Side-chain edits in a nanobody against a Piscirickettsiaceae oxidoreductase

A surface that mixes acidic side chains, nonpolar patches and an accessible strand poses a chemical problem: a binder must cover the nonpolar atoms while compensating the polar groups it strips of water. A nanobody met this problem on an SDR family NAD(P)-dependent oxidoreductase from Piscirickettsiaceae. All structures and outcomes here were computed, and remain plausible predictions untested by measurement.

Target sequence: MTKPVPSSIRFQNNQLKGRVYLVTGASGGLGGATALALAKLGASVILSGRNEKKLDSLYDTIEAENCPQAAIIPFDLALTDAQIYEQLAHSIYNEFKRLDGIVHAACHLGVIGPLASQEASEWLKTQQVNVNACLLINKACAPLLLQSDAASITTISDSSARQNKAYWGAYGVSKSALETFSAILADEYENSPINCNVFIPGPCVLPVRKKTHPGEEVDGLSTTEALTDAILQVIHSEQSGQRYSL

Starting nanobody: EVQLVESGGGVVQPGGSLRLSCAASGFTFDDYAMYWYRQAAGIERELIASIYSSGSTHYVDSVKGRFTISRDNSENTMYLQMNSLRAEDTGLYYCARPKKLYILPGIYFPPRELYWGQGTLVTVSS

Modelled complex:
């Protein structure tokens, strides 16, 4: 069952000072905007993704805004070796000694089309990037998150992909799997400082939507700014196990 | 402007000790990992020790147990205490800072672009 994204949290300058957030997919539109918004609230953000040029540019933007220093972790979520995910967490520990949140903003759309036509390698890659990497990151980083006084794990679904309609392929399956994964994890972490929630953006201006809805007019879509305001509410929700729909 | 100035080099006998310093200015020292490199004649610079902003340290095997890296964030200064010096420790010693804070999982010393000091010469000879 989904709930509306809250609008009740009012953020103050430097509210997140001293806190550390890992943002995957930081080279993407929503991931990058979320990282910048967290940084503007005083957080130290760890920018992770594959496109080093875009990560460099975001780092420069954060620095120019006089935010706390960011970090860049170039990282390919298609990697399947669990040990490199443990090394990721170890590197965060070495640099920061803490982690207060993870925003799983990375996604791989894969191939939209009939399930019978899905190439096995593209199917496996989509599930690895969208689902397995989240498990591996959450598992490796759990010791750090458990030491926080209030931690969050935020996963991102897709309002169109979760409707179980034809042709959504590995991507659609992966978003449903992520929602279930978040709910299971929230239940397991019930007595811990970790809140696990799902953000479901509505129709919005993102690169993935241009591929799934070609020719669609952008006038009726949520802006990146509106999405960013909404995801900040989800990240700082005091509830866990929720699916928040914008 | 980022500036890194090494000092403390000199001539020492085998088995002796030296303490190198790196005075840093032009940036928020506390936020950055810092590195010591050395360069023997005719060889590329090699990383020998690192200290993270958190204070965590890492050493290459050839200096482990003999060298100690440390930092004093109140003085914006990094140190390298070198004990039990050997002839093969002779070379130019450089402090370095990454231009951006890059972290590569499984690699303690990222090979990204660095700001360098001018180096300080250490000579171990009898």
């Amino acid at each position: 069952m989904t709930k509306p994204v809250p609008s009740s949290i009012r953020f103050q300058n430097n509210q997140l000072k001293g806190r550390v957030y890992l943002v995957t997919g930081a080279s993407g539109g929503l991931g990058g905007a979320t990282a910048l918004a967290l940084a503007k609230l005083g957080a130290s953000v760890i920018l992770s993704g594959r496109n080093e040029k875009k990560l460099d540019s975001l780092y420069d933007t954060i620095e120019a805004e006089n935010c706390p220093q960011a970090a860049i972790i170039p990282f390919d979520l298609a990697l399947t070796d669990a040990q490199i995910y443990e090394q990721l967490a170890h590197s965060i520990y070495n640099e920061f000694k803490r982690l207060d949140g993870i925003v799983h903003a990375a996604c791989h759309l894969g191939v939209i089309g009939p399930l019978a036509s899905q190439e096995a390698s593209e199917w496996l890659k989509t599930q690895q990037v969208n689902v397995n990497a989240c498990l591996l990151i959450n598992k490796a980083c759990a010791p750090l998150l458990l030491q926080s006084d209030a931690a969050s794990i935020t996963t991102i679904s897709d309002s169109s992909a979760r409707q179980n309609k034809a042709y959504w392929g590995a991507y659609g399956v992966s978003k449903s799997a992520l929602e279930t994964f978040s709910a299971i994890l929230a239940d397991e972490y019930e007595n811990s400082p970790i809140n696990c929630n799902v953000f479901i953006p509505g129709p919005c201006v993102l690169p993935v939507r241009k591929k799934t809805h070609p020719g669609e007019e952008v006038d009726g879509l949520s802006t990146t700014e509106a999405l960013t305001d909404a995801i900040l509410q989800v990240i700082h929700s005091e509830q866990s196990g929720q699916r928040y729909s914008l | 402007e980022v500036q890194l100035v090494e000092s403390g080099g000199g001539v020492v006998q085998p088995g002796g000790s030296l303490r190198l310093s790196c005075a840093a200015s032009g940036f928020t020292f506390d936020d950055y990992a810092m590195y010591w490199y050395r360069q023997a004649a005719g060889i590329e610079r090699e990383l020998i020790a690192s200290i993270y902003s958190s204070g965590s340290t890492h050493y290459v095997d050839s200096v482990k147990g003999r060298f100690t890296i440390s930092r004093d964030n109140s003085e914006n200064t990094m140190y390298l205490q070198m004990n039990s010096l050997r002839a093969e420790d002779t070379g130019l010693y450089y402090c370095a800072r990454p231009k951006k804070l890059y972290i590569l999982p499984g690699i303690y010393f990222p090979p990204r672009e660095l700001y360098w000091g001018q180096g300080t010469l250490v000579t171990v000879s009898s």

Numbering is sequential along each chain, not by an antibody scheme. Each step edited the working design, the best nanobody up to that point, and was compared with it.

1. With Y32S+Y52H in the sequence, predicted affinity was lower. Binder Tyr32 in CDR1 had rested against target Gln69, and binder Tyr52 in CDR2 against target Glu95. The variant could not be placed reliably on the target. Smaller side chains may have given up those contacts, but neither edit could be blamed separately.

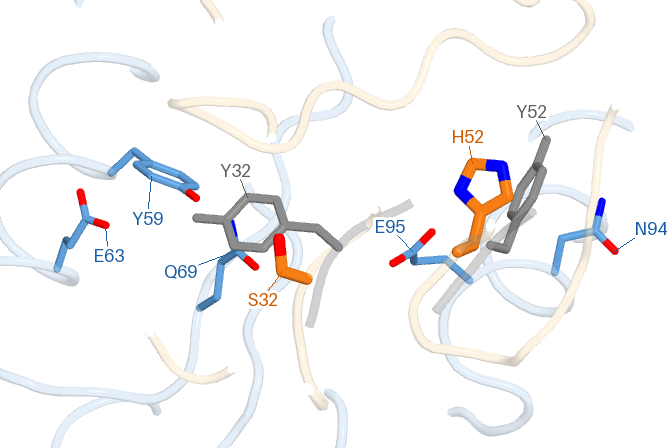
Y32S+Y52H is shown with old side chains gray, new ones orange, and target residues, including Gln69 and Glu95, blue. The close-ups each come from a single predicted structure, whose polar contacts are dashed; the description keeps to bonds found in a majority of the models.

2. The change S53T+Y102F was computed to be strongly destabilizing for binding. Binder Ser53 in CDR2 had only grazed target Glu95, whereas Tyr102 in CDR3 had lain against target Ile72 and Pro74 and hydrogen-bonded to Asp56. No dependable complex emerged. Phenylalanine keeps the ring but lacks the hydroxyl, making loss of that bond a plausible cause.

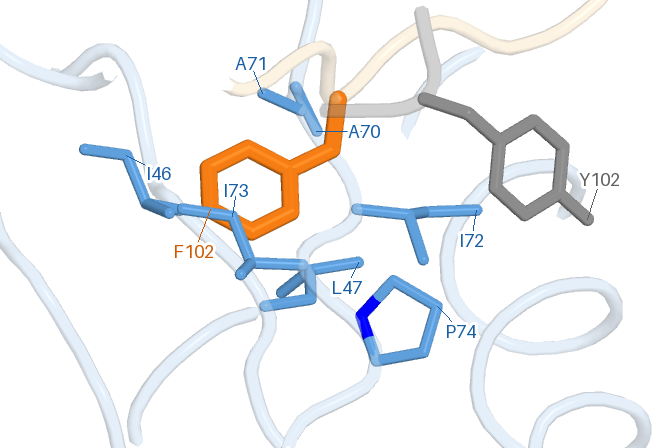
Y102F is overlaid on the working design's pose near target Ile72, Ile73 and Pro74.

3. The S56K+L101Y mutant was expected to bind less avidly than the working design. Binder Ser56 in CDR2 had hydrogen-bonded to target Lys97, which a new lysine might repel. Binder Leu101 in CDR3 had paired its backbone with target Ile72 while touching Gln69, Ala71 and Glu95, where tyrosine might be too bulky. Without a reliable bound structure, both explanations stayed tentative.

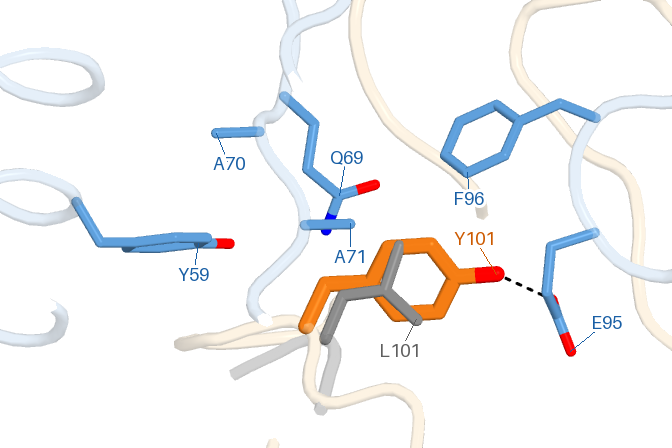
L101Y is shown among target Tyr59, Gln69, Ala71 and Glu95.

4. For predicted binding, D31T+Y102F was highly detrimental. Binder Asp31 in CDR1 had made only glancing contact with target Gln69 and Glu95, and the variant found no convincing placement. Another large loss involving Y102F, with a different partner edit, strengthened the case for the hydrogen bond to target Asp56.

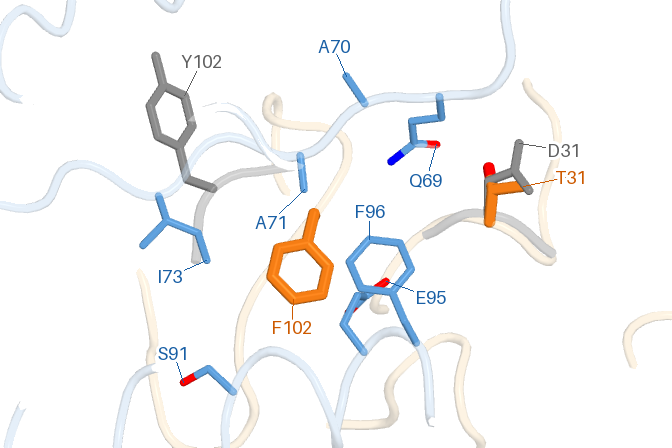
D31T+Y102F is overlaid on the working design's pose beside target Gln69, Ala71, Ile73 and Glu95.

5. The modelled effect of S53N+Y102L on binding was very unfavorable. Asparagine enlarged the binder's peripheral position 53, while leucine removed both ring and hydroxyl at 102. The bound arrangement was uncertain, but nonpolar bulk alone seemed a poor substitute for tyrosine beside a target carboxylate.

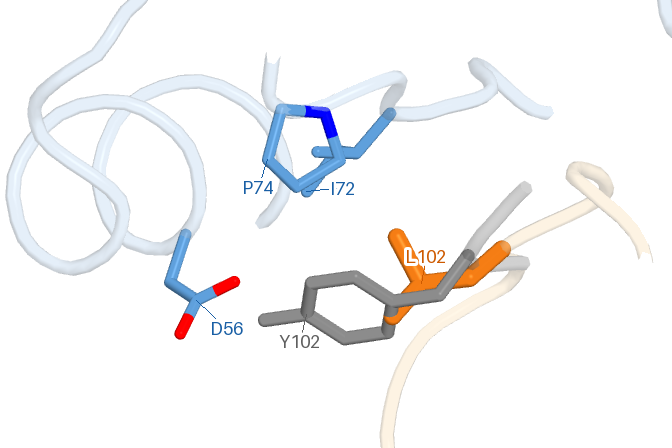
Y102L is shown with target Asp56, Ile72 and Pro74.

6. Once Y52A+Y102F was introduced, predicted affinity fell. The binder lost the ring that had met target Glu95 and the hydroxyl suited to target Asp56. No trustworthy structure explained why this loss was milder than the others involving Y102F. The starting nanobody remained the working design.

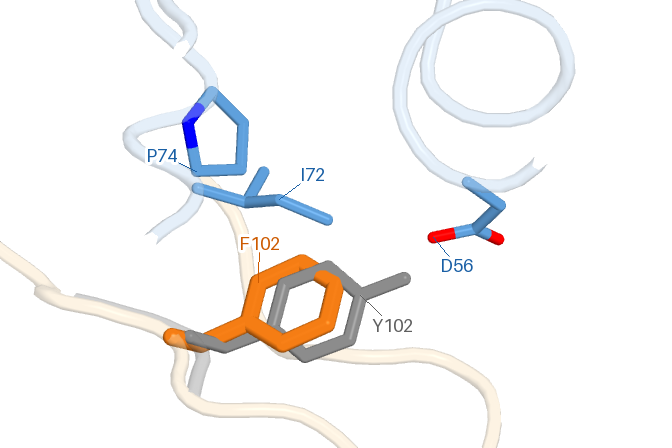
Y102F is shown beside target Asp56, Ile72 and Pro74.

7. The change L101I+P105V was computed to stabilize binding, and both CDR3 edits were carried forward. Binder Ile101 kept the backbone pairing with target Ile72 and the contacts with Gln69 and Ala71, left Glu95, and gained a backbone hydrogen bond to Tyr59. Binder Val105 covered target Ile73, Phe75, Gln87 and Leu88, as proline had.

Nearby, binder Ile107 settled onto target Pro74 and Phe75, while binder Tyr102 and Leu104 withdrew from that proline. The loop may have seated itself better, though the credit could not be divided.

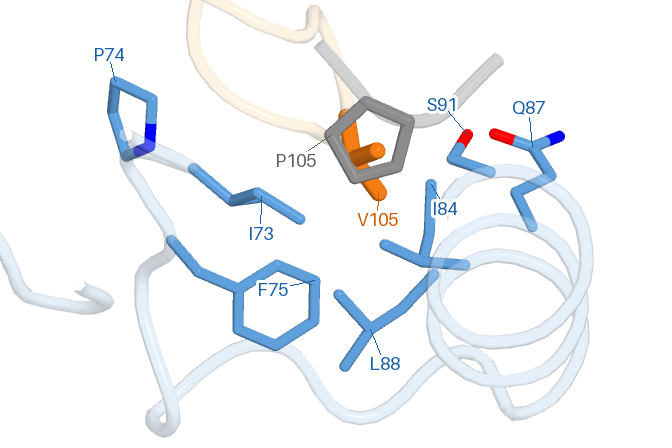
P105V is shown with target Ile73, Phe75, Gln87 and Leu88.

8. The Y52S+I101G mutant was expected to bind far more avidly, and it became the working design. Binder position 52 had no stable target contact before or after this step. Binder Gly101 gave up isoleucine's contacts with target Tyr59, Gln69 and Ala71 but preserved the backbone bond to Ile72.

The nanobody shifted: its Lys99 formed a salt bridge with target Asp56, its Lys100 exchanged target Asp60 for Glu63, and its Tyr102 reached target Glu52. Glycine's small size and backbone freedom may have permitted this fit, although Y52S could also have contributed.

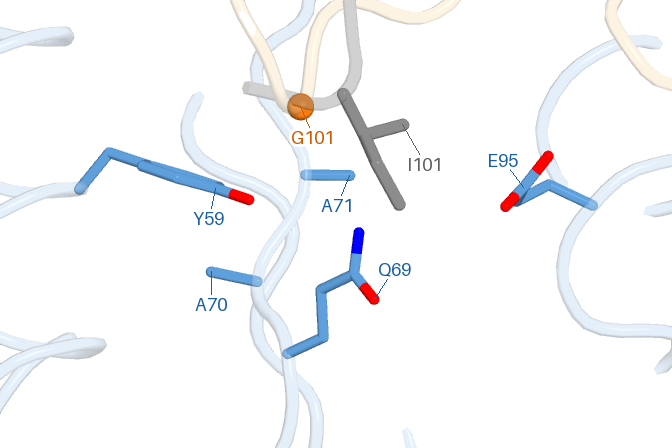
I101G is shown near target Tyr59, Gln69 and Ala71.

9. For modelled binding, V105I+Y108I was severely detrimental. In CDR3, Ile105 added target Ile73 and Phe75 to valine's contacts with Gln87 and Leu88, while binder Ile108 met target Ile84 as tyrosine had. These contacts did not explain the loss, and they showed that touching more residues need not improve a design.

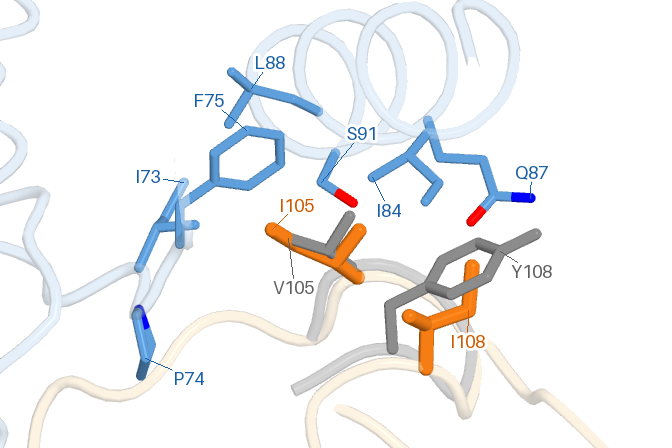
V105I+Y108I is shown with target Ile73, Phe75, Ile84, Gln87 and Leu88.

10. The predicted effect of K100M+P110L on binding was strongly adverse. Binder Lys100 had leaned on target Tyr59 and paired with Glu63, while binder Pro110, also in CDR3, had merely brushed target Glu52. The variant had no well-defined bound position. Methionine removed a charge and leucine removed a backbone constraint, and either might have unsettled the loop.

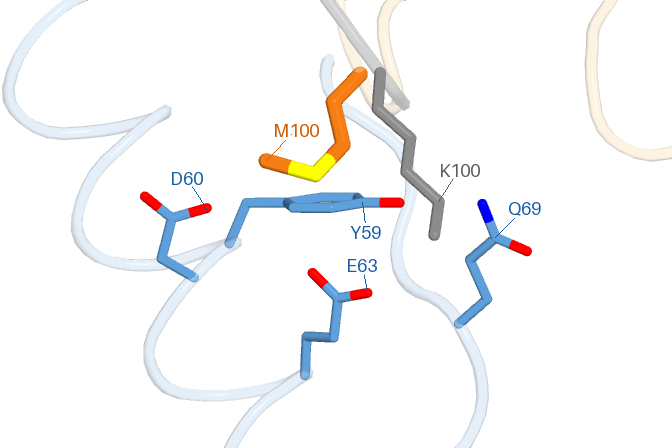
K100M is shown near target Tyr59, Asp60 and Glu63.

11. With K100P+I103L in place, predicted affinity was higher, and both edits were kept. Binder Pro100 stayed against target Tyr59 without the salt bridge to Glu63, so a charge here was apparently dispensable. Binder Leu103 in CDR3 retained the backbone bond to target Ile72 and contacts with Ala71, Ile73 and Glu95, but lost Phe96. Binder Val105 also left target Leu88. Contacts alone did not account for the gain; proline may have stiffened the loop usefully, or leucine may have fitted with less strain.

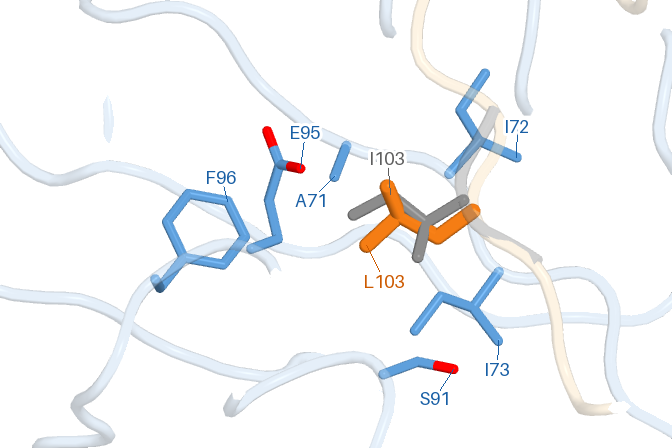
I103L is shown among target Ala71, Ile72, Ile73, Glu95 and Phe96.

12. The change P100R+F109G was computed to destabilize binding greatly. Binder Arg100 kept target Tyr59 and added contacts, including salt bridges to Asp56 and Asp60. However, Phe109 in CDR3 had spanned target Pro74, Phe75, Asp76, Leu79 and Ile84, and glycine held none of them. The nanobody moved, breaking the links from its Lys99 to target Asp56 and its Ser56 to target Asn94. The new ion pairs probably could not repay these losses.

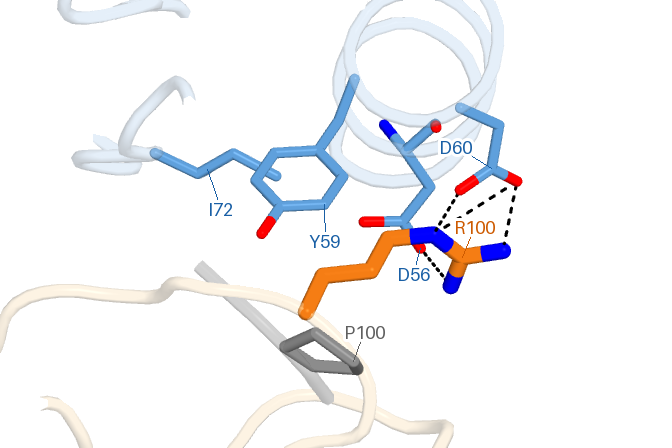
P100R is shown with target Asp56, Tyr59, Asp60 and Ile72.

13. The S53N+F109Y mutant was expected to bind much less avidly than the working design. Binder position 53 still only skimmed target Glu95. Binder Tyr109 kept target Phe75, Asp76 and Leu79 but lost Pro74 and Ile84, and binder Val105 traded target Phe75 for Leu88. A hydroxyl is costly to bury and may have displaced the ring on this largely nonpolar patch, though a role for S53N was not excluded.

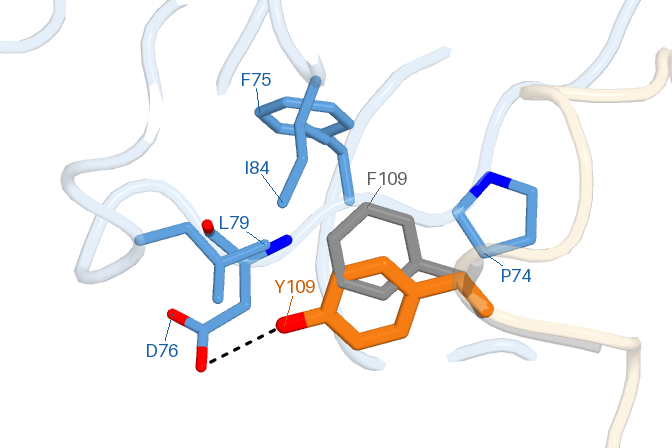
F109Y is shown with target Pro74, Phe75, Asp76, Leu79 and Ile84.

14. For predicted binding, H58N+G106Q was very harmful. Binder His58 in CDR2 and Gly106 in CDR3 had each scarcely reached target Gln87. The new asparagine hydrogen-bonded to it, and the new glutamine lay against target Ile73. These gains left the result unexplained, although replacing glycine can strain a loop.

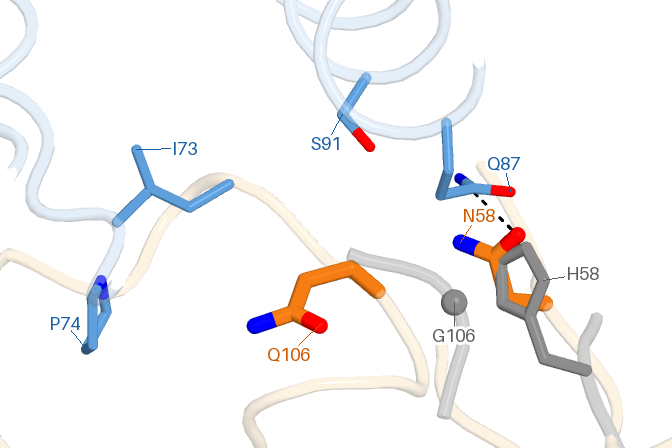
H58N+G106Q is shown near target Ile73, Pro74, Gln87 and Ser91.

15. The computed effect of L103G+P111A on binding was sharply unfavorable. Binder Pro111 in CDR3 had been marginal to target Glu52, whereas binder Leu103 had covered target Ala71, Ile73 and Glu95. No credible complex was obtained. Glycine can still form backbone bonds, so the missing side chain was a likely cause, perhaps compounded by a looser loop.

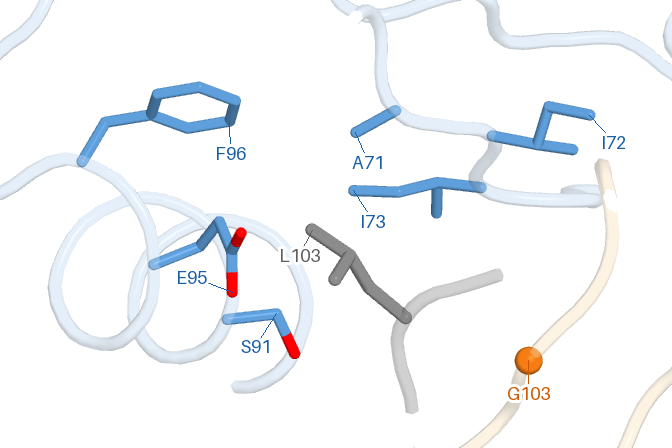
L103G is overlaid on the working design's pose beside target Ala71, Ile72, Ile73 and Glu95.

The best design overall came from step 11 and carried Y52S+K100P+L101G+I103L+P105V relative to the start. It was predicted to bind far better than the starting nanobody, and its interface was modelled with confidence.

Final sequence: EVQLVESGGGVVQPGGSLRLSCAASGFTFDDYAMYWYRQAAGIERELIASISSSGSTHYVDSVKGRFTISRDNSENTMYLQMNSLRAEDTGLYYCARPKPGYLLVGIYFPPRELYWGQGTLVTVSS

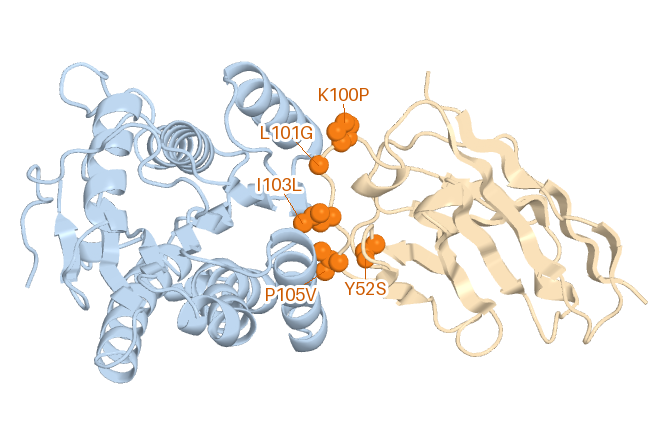
The whole final complex is shown with the target pale blue, the binder pale orange, and side chains that differ from the start as orange spheres.

The predictions favored a binder whose CDR3 paired with the target strand, with Gly101 and Leu103 bonding to the backbone of target Ile72. They favored proline at binder position 100 against target Tyr59, minimal bulk at 101, an aliphatic side chain at 103 and a compact valine at 105. The binder's aromatic positions had different preferences: Tyr102 offered a hydroxyl to target Asp56, Tyr108 rested on target Ile84, and Phe109 laid a plain ring across the patch around target Phe75. Binder Lys99 supplied a positive charge for target Asp56, and binder Ser56 a hydrogen bond to target Asn94.

The predictions disfavored variants that replaced binder Tyr102 or Phe109, stripped the side chain from 103, or enlarged Val105 or Gly106. Because edits came in pairs, each preference remained an inference, and added contacts alone were a poor guide to predicted affinity.